Q: What surface of the target does the binder cover?

A: It covers a mostly helical face of intraflagellar transport protein 81 homolog isoform X1, from Aculeata, possibly a single domain. Hydrophobic side chains lie there among polar and charged ones. Both the structures and the binding effects are predictions from modelled interfaces, not measurements.

Q: The target sequence is: MSENVKFIVTEINKLLGRNYSIIGFNILNTEDLLQILCSVLMKIQQQDSDTDIKLNSPEENSIYVLTALRILNYQSDVDPILFRQGLVRGEVEIIHPILKWLLMHIDTVQKRTYLSQFLVKVRYQSFFTT

The starting nanobody is: QVQLVESGGSLVQPGGSLRLSCAASGRTFSNFAMGWFRQAPGKEREFVAAISLSGGTTNYADSAKGRFTLSRDNTKNTVYLQMNSLKPDDTAVYYCAAGVIFGGYMEPEFAAYWGQGTQVTVSS

Modelled complex:
Amino acid sequence: MSENVKFIVTEINKLLGRNYSIIGFNILNTEDLLQILCSVLMKIQQQDSDTDIKLNSPEENSIYVLTALRILNYQSDVDPILFRQGLVRGEVEIIHPILKWLLMHIDTVQKRTYLSQFLVKVRYQSFFTT
Amino acid sequence: QVQLVESGGSLVQPGGSLRLSCAASGRTFSNFAMGWFRQAPGKEREFVAAISLSGGTTNYADSAKGRFTLSRDNTKNTVYLQMNSLKPDDTAVYYCAAGVIFGGYMEPEFAAYWGQGTQVTVSS
């Protein structure tokens, strides 16, 4: 059992008001795991913006995650095609590192999300080129 | 699954007004934020405006603020871009997109659906 999973569960329970056990979190199906990631990102936005989002499929969930990670400048050494496929499929190897990163840096991530609505299109265009 | 059709583009004089429409077909319109982008000849596609699912939040590029107004009518599955005080620099193909907003922006690379565009030309 990884200390990463213990950290993720502790922080998700605090952030989302949940009571997952480590065992209960580890047996979540892949669709539920992706939905938890989306819930974390929605919580980050609620402190900084008024957002109304309905996500009905793994594909829609993955688009939301990709959009958020682009704005937050998340870095991954996974091939972009495989990364997107792993998001849609709810793969632990893709999702747990994202959750850990978001939760470890939660205050910075919330601030960056708030500031993005004021940042100029220069940063928007820079996200495109990287 | 979703098809977007822009309309309303035309030739107008500087200072004029134009209203663009983007009609969505398909059953998932109400699941998406909607945005407008534009691309002038020889330039990159740039963000113009985006509106949230409920219509409660709108964001505009600096070049559009104060002149353009974005609205949506979920009963008609349509978004509208009212463009006032048009300038020659507004000449472009205008594209409607469906996707999600994070931090006030829609990422065009990850937009789920795009329209084919409508030409706006502002010249005397």
């Amino acid at each position: 059992m990884s200390e990463n999973v213990k950290f993720i569960v502790t922080e998700i329970n605090k952030l989302l008001g949940r009571n997952y056990s480590i065992i209960g979190f580890n047996i979540l199906n892949t669709e539920d795991l992706l939905q938890i990631l989306c819930s974390v990102l929605m919580k980050i936005q609620q402190q900084d913006s008024d957002t109304d989002i309905k996500l009905n499929s793994p594909e829609e969930n993955s688009i939301y995650v990709l959009t958020a990670l682009r704005i937050l400048n998340y870095q991954s050494d996974v091939d972009p095609i495989l990364f997107r496929q792993g998001l849609v499929r709810g793969e632990v190897e893709i999702i747990h590192p994202i959750l850990k990163w978001l939760l470890m840096h939660i205050d910075t991530v919330q601030k960056r999300t708030y500031l993005s609505q004021f940042l100029v299109k220069v940063r928007y265009q820079s996200f495109f080129t990287t | 699954q979703v098809q977007l059709v822009e309309s309303g583009g035309s030739l107008v004089q500087p200072g004029g007004s134009l209203r663009l429409s983007c009609a969505a077909s398909g059953r998932t319109f109400s699941n998406f934020a909607m945005g407008w982008f534009r691309q002038a000849p020889g330039k990159e596609r740039e963000f113009v405006a985006a509106i949230s699912l409920s219509g409660g939040t709108t964001n505009y590029a600096d070049s559009a603020k104060g002149r353009f107004t974005l609205s949506r009518d979920n009963t008609k599955n349509t978004v509208y871009l009212q463009m006032n005080s048009l300038k020659p620099d507004d000449t472009a193909v205008y594209y409607c997109a469906a996707g999600v907003i994070f931090g006030g922006y829609m990422e065009p690379e990850f937009a789920a659906y795009w329209g084919q565009g409508t030409q706006v030309t502002v010249s005397s």

Numbering is sequential along each chain, with no antibody scheme. Each round edits the template, the best binder so far. What does Thr28Arg+Asn31His+Glu107Val do?

A: In CDR1, Thr28 has no steady partner and Asn31 grazes target Lys54, Asn56 and Glu60. In CDR3, Glu107 lies against target Arg70. Predicted binding is greatly improved, and this becomes the template. The pose shifts, and Val107 meets target Thr67, Arg70 and Ile71, while neither CDR1 edit makes a steady contact. Valine plausibly suits this partly hydrophobic patch, though its contribution is not isolated.

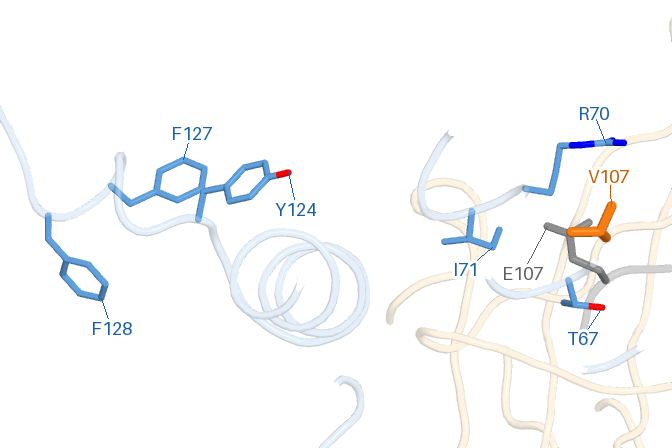
Glu107Val, with the old side chain gray, the new one orange, and target residues including Thr67, Arg70 and Ile71 blue. Dashes in these pictures mark polar contacts in a single prediction; the discussion ignores those that don't recur across predictions.

Q: What about Phe102Thr+Phe110Leu, both in CDR3?

A: Phe102 nestles among target Leu41, Gln45, Tyr64, Thr67, Ala68, Ile71, Leu72 and Thr113. Phe110 rests on target Leu66, Thr67 and Arg70. The variant ranks far worse, with no reliable placement. Smaller side chains probably leave these surfaces underfilled.

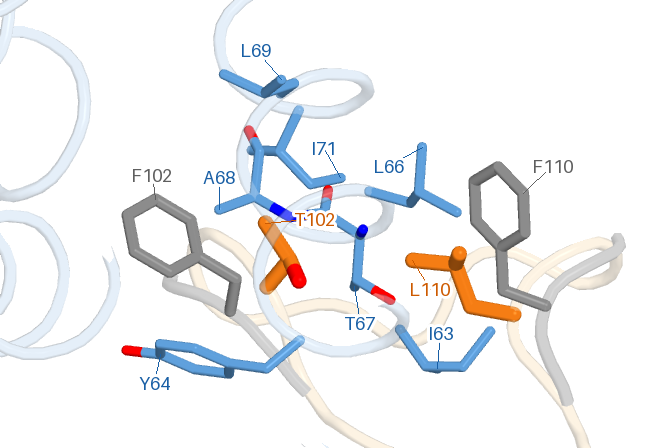
Phe102Thr+Phe110Leu overlaid on the template's pose, near target Tyr64, Leu66, Thr67 and Ile71.

Q: How does Ser54Lys+Val100Ser fare?

A: Ser54, in CDR2, has no steady partner in the template; Val100, in CDR3, touches target Ile63 and Thr67. The predicted effect is positive, and both edits are kept. Lys54 stays free, Ser100 meets target Ile63 and Tyr64, and binder Phe110 loses target Thr67. A smaller residue at 100 may let the loop settle more comfortably.

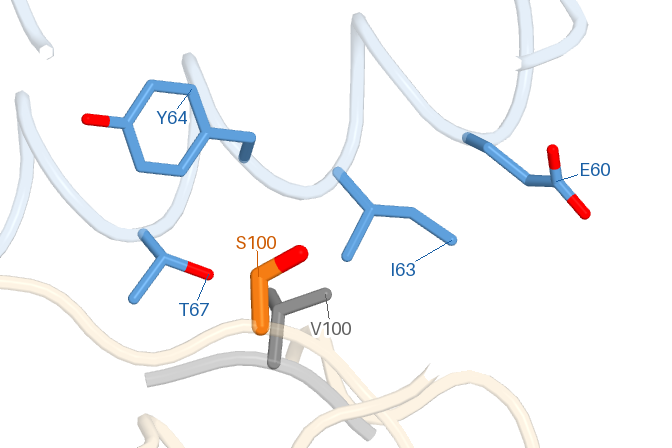
Val100Ser beside target Glu60, Ile63, Tyr64 and Thr67.

Q: And Arg28Thr+Ser100Val, restoring two starting residues?

A: In this template Arg28 forms a salt bridge with target Glu60, and Ser100 touches target Ile63 and Tyr64. Predicted binding is sharply reduced. The pose shifts: Thr28 only skims target Asn56 and Glu60, Val100 meets target Tyr64, Thr67, Ala68 and Ile71, and binder Tyr105 loses its hydrogen bond to target Ser116. The missing charge pair may contribute, as may valine's bulk.

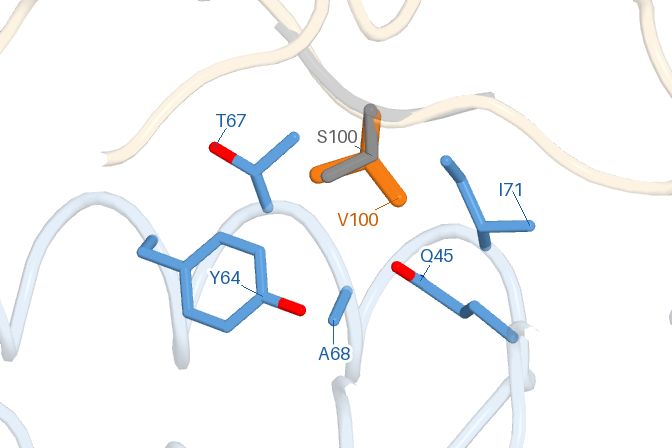
Ser100Val near target Tyr64, Thr67, Ala68 and Ile71, with the old binder overlaid on the new pose.

Q: What happens with Glu109Arg+Ala112Gly in CDR3?

A: Glu109 pairs with target Arg70, and Ala112 brushes target Ile63. The predicted effect is strongly negative, leaving the binder's position uncertain. Arginine facing arginine would turn attraction into repulsion, and glycine may loosen the loop.

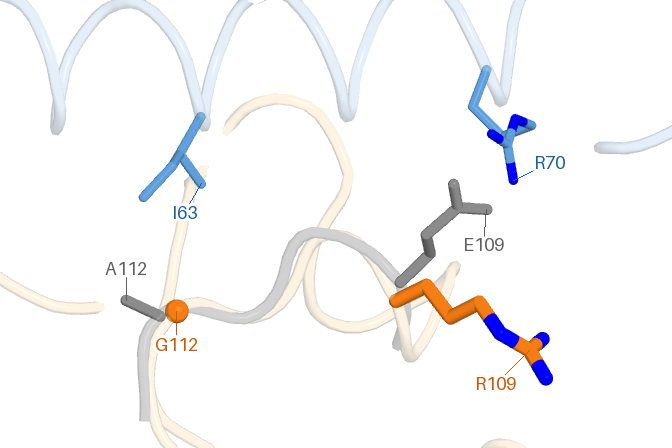
Glu109Arg+Ala112Gly overlaid on the template's pose, beside target Ile63 and Arg70.

Q: What does Phe32Lys+Ile101Leu+Phe110Arg give?

A: Phe32, in CDR1, grazes target Glu60, and Ile101 lightly touches target Gln45, Tyr64 and Thr67. Phe110 covers target Leu66 and Arg70. This ranks much worse, and no dependable complex emerges. One possible cause is trading a ring for a positive charge beside target Arg70.

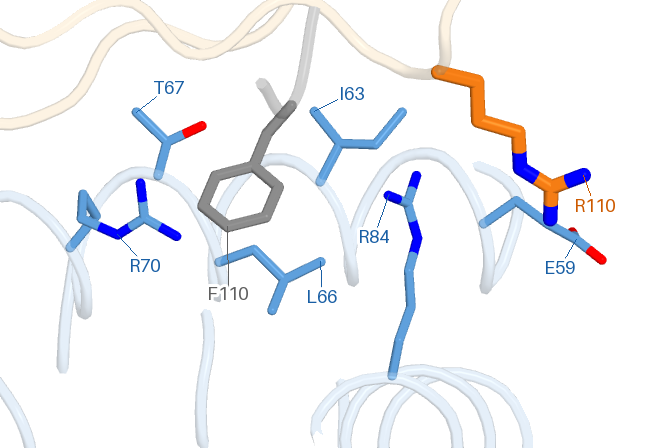
Phe110Arg overlaid on the template's pose, near target Leu66, Arg70 and Arg84.

Q: How about Arg28Lys+Ser52Gly+Gly104Thr?

A: Arg28 pairs with target Glu60. Ser52, in CDR2, skims target Asp48, and Gly104, in CDR3, skims target Gln45 and Gln117. Predicted binding is heavily reduced, without a trustworthy pose. Lysine keeps the charge but may not reproduce arginine's reach, and threonine could restrict a turn that glycine permits.

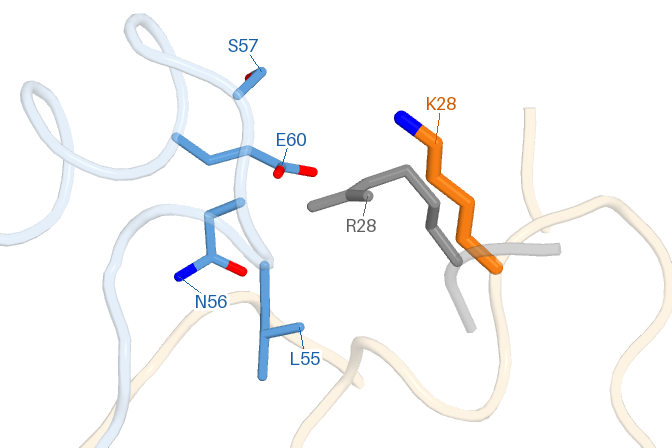
Arg28Lys near target Leu55, Asn56, Ser57 and Glu60.

Q: What follows from His31Tyr+Ser52His?

A: His31 now leans on target Leu55, while Ser52 is just within reach of target Asp48. The variant ranks worse, so the template stays. Tyr31 keeps the Leu55 contact, His52 finds no steady partner, and binder Lys54 gains a salt bridge with target Asp52. These contacts do not explain the decline.

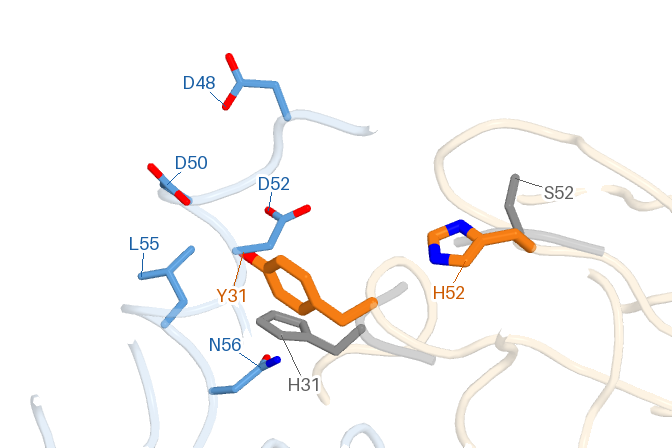
His31Tyr+Ser52His near target Asp48, Asp52, Leu55 and Asn56.

Q: And Ile101Arg+Gly103Ser, flanking binder Phe102?

A: Ile101 brushes target Gln45, Tyr64 and Thr67. Gly103 hydrogen-bonds through its backbone to target Gln45 and Ser116. The predicted effect is large and negative, and the docking becomes unreliable. A side chain at 103 may obstruct the backbone's close approach, though the long, charged Arg101 could also interfere.

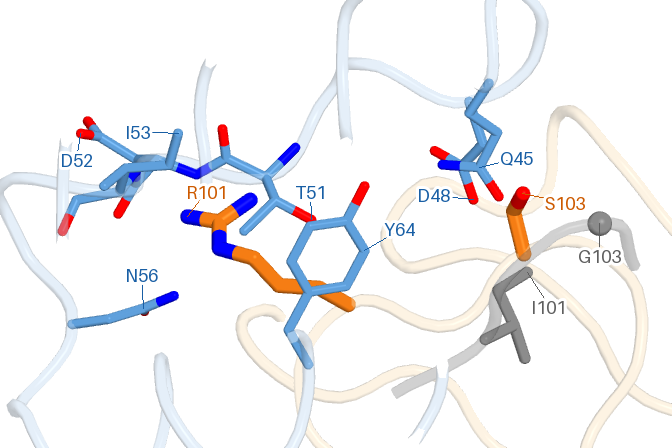
Ile101Arg+Gly103Ser overlaid on the template's pose, near target Gln45, Asp48 and Tyr64.

Q: Where does Arg28Ala+Val107Ala+Phe110Lys land?

A: Arg28 bridges to target Glu60, Val107 contacts target Thr67, Arg70 and Ile71, and Phe110 contacts target Leu66 and Arg70. It ranks far worse, with no credible arrangement. Losing a charge pair, shrinking hydrophobic cover and putting lysine near target Arg70 could each be responsible.

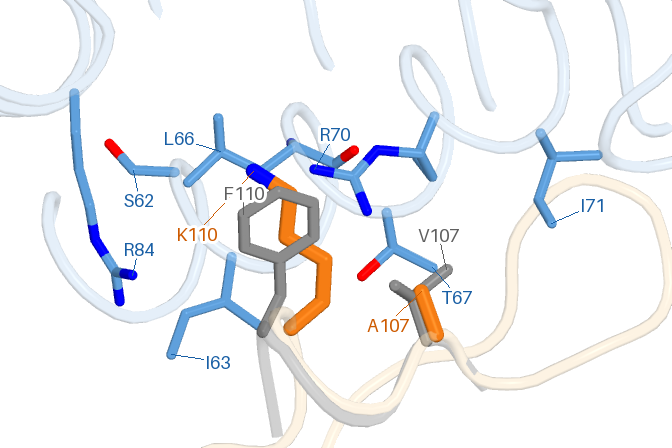
Val107Ala+Phe110Lys overlaid on the template's pose, near target Leu66, Thr67, Arg70 and Ile71.

Q: What of Arg28Lys+Gly103Asp+Glu109Gln?

A: Arg28 and Glu109 form salt bridges with target Glu60 and Arg70 respectively, and Gly103 bonds to target Gln45 and Ser116. Predicted binding is greatly reduced, and the pose is unresolved. Aspartate may crowd the glycine's site, while neutral glutamine cannot form a salt bridge.

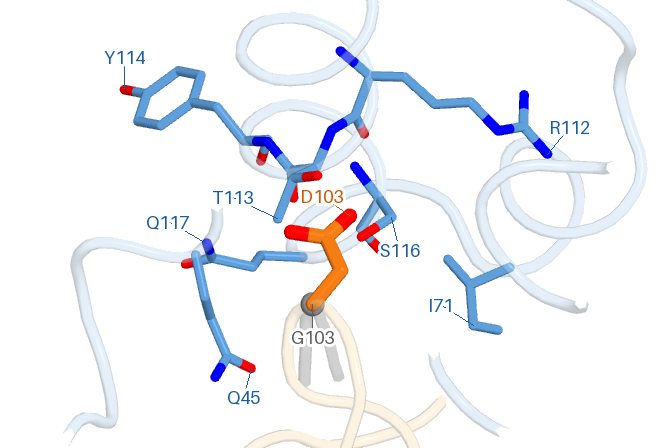
Gly103Asp overlaid on the template's pose, near target Gln45, Thr113, Ser116 and Gln117.

Q: How does Phe102Leu+Phe110Val do?

A: Phe102 fills the pocket around target Tyr64, Ala68 and Ile71, and Phe110 lies over target Leu66 and Arg70. The predicted effect is strongly negative, with no convincing fit. Both replacements are hydrophobic, which suggests that ring size or shape matters at one or both positions.

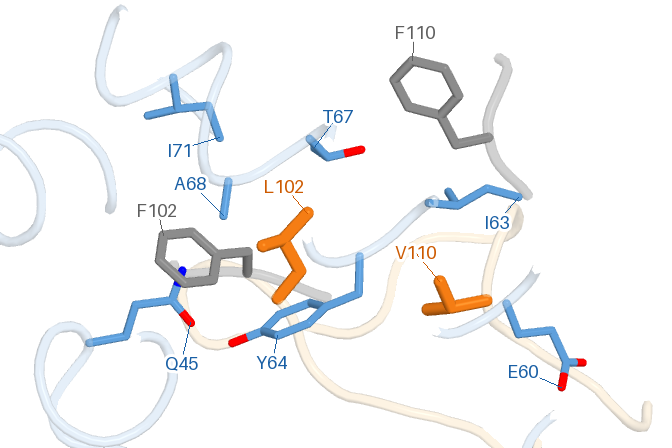
Phe102Leu+Phe110Val near target Ile63, Tyr64, Thr67, Ala68 and Ile71.

Q: What does Tyr105Trp+Met106Phe do in CDR3?

A: Tyr105 touches target Ser116 and Val120 and hydrogen-bonds to the backbone of target Ser116 and Leu119. Met106 has no steady partner. Predicted binding is improved, giving a new template. Trp105 keeps the Ser116 bond and spreads across target Ile71, Ser116, Val120, Lys121 and Val122. The Phe106 backbone bonds to target Tyr124, which binder Phe47 also meets. Binder His31 gains a bond to target Asn56, while Ser100 loses target Tyr64. Broader coverage around Val120 and Tyr124 may explain the gain.

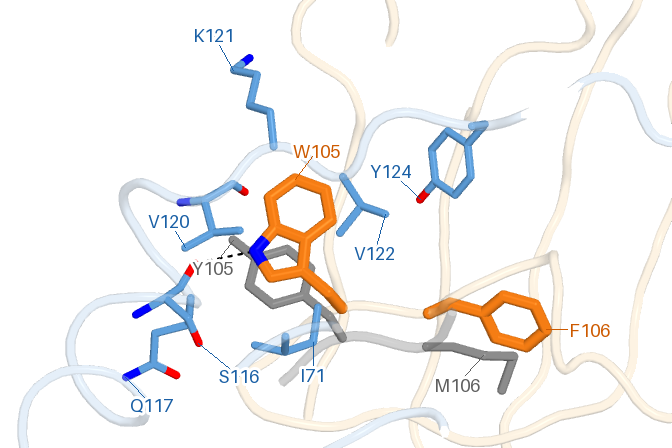
Tyr105Trp+Met106Phe beside target Ile71, Ser116, Val120 and Tyr124.

Q: And Phe32Trp+Lys54Asn+Trp105Val?

A: Phe32 rests against target Glu60, Lys54 has no steady partner, and Trp105 spans target Ile71 and the stretch around Val120. This ranks better, and all three edits carry forward. Trp32 reaches target Ile63 as well as Glu60, Asn54 stays free, and Val105 touches target Ile71 and Tyr124. Binder Phe47 gains target Val120, and Ser100 regains target Tyr64. The larger ring at 32 may add useful packing, while valine may make room for the framework.

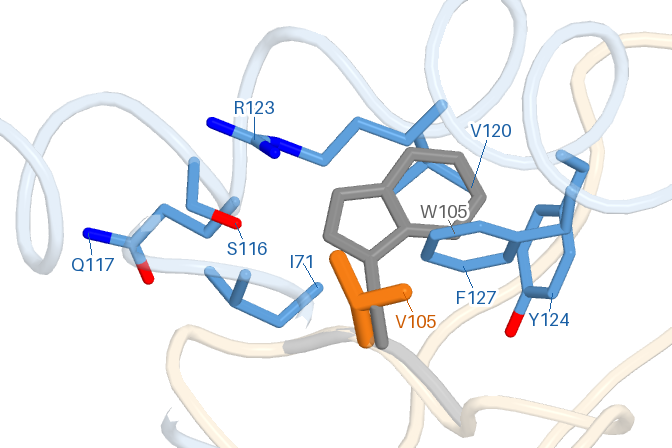
Trp105Val near target Ile71, Val120 and Tyr124.

Q: What about Arg28Lys+Ile101Val+Phe106Leu?

A: Arg28 pairs with target Glu60 and bonds to the backbone of target Leu55. Ile101 grazes target Tyr64 and Thr67, and the Phe106 backbone bonds to target Tyr124. Predicted binding is sharply reduced. The pose shifts, leaving Lys28 skimming target Asp52, Val101 still peripheral and Leu106 without a steady partner. Binder Arg27 takes over target Glu60 and bonds to Asn56, but His31 loses target Leu55 and Glu60, and Trp32 loses target Ile63. Even conservative edits appear able to unseat CDR1.

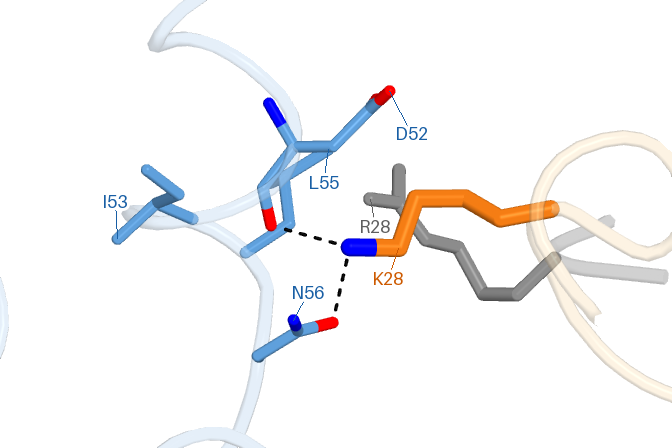
Arg28Lys near target Asp52, Leu55 and Asn56, with the old binder overlaid on the new pose.

Q: Which design is best overall?

A: It is the template carrying Thr28Arg+Asn31His+Phe32Trp+Ser54Asn+Val100Ser+Tyr105Val+Met106Phe+Glu107Val, which ranks far better than the start and has a confidently predicted interface.

Its sequence is: QVQLVESGGSLVQPGGSLRLSCAASGRRFSHWAMGWFRQAPGKEREFVAAISLNGGTTNYADSAKGRFTLSRDNTKNTVYLQMNSLKPDDTAVYYCAAGSIFGGVFVPEFAAYWGQGTQVTVSS

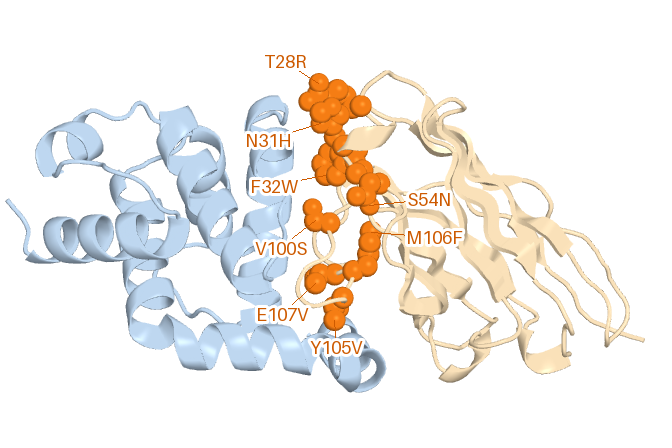
The final complex, with the target pale blue, the binder pale orange and side chains differing from the start as orange spheres.

Q: What does this target want from a binder?

A: Edits always came in groups, so individual preferences are inferences. In CDR3, the predictions favor phenylalanine at 102 for the pocket around target Tyr64 and Ile71, and glycine at 103 for backbone bonds to target Gln45, Ser116 and Gln117. Around target Arg70, they favor compact, hydrophobic Val107, acidic Glu109 and aromatic Phe110. Small Ser100 suits the surface at target Ile63 and Tyr64.

In CDR1, they favor Arg28, His31 and Trp32 around target Glu60. The target's patch of Val120, Tyr124, Phe127 and Phe128 takes mostly hydrophobic cover from binder Val105, Val107 and Pro108 and framework Phe37 and Phe47, plus a backbone bond from Phe106. Position 105 need not be aromatic.

The predictions argue against shrinking the rings at 102 and 110 together, adding side chains at 103 or 104, placing positive charge at 109 or 110, and replacing Arg28, even with lysine.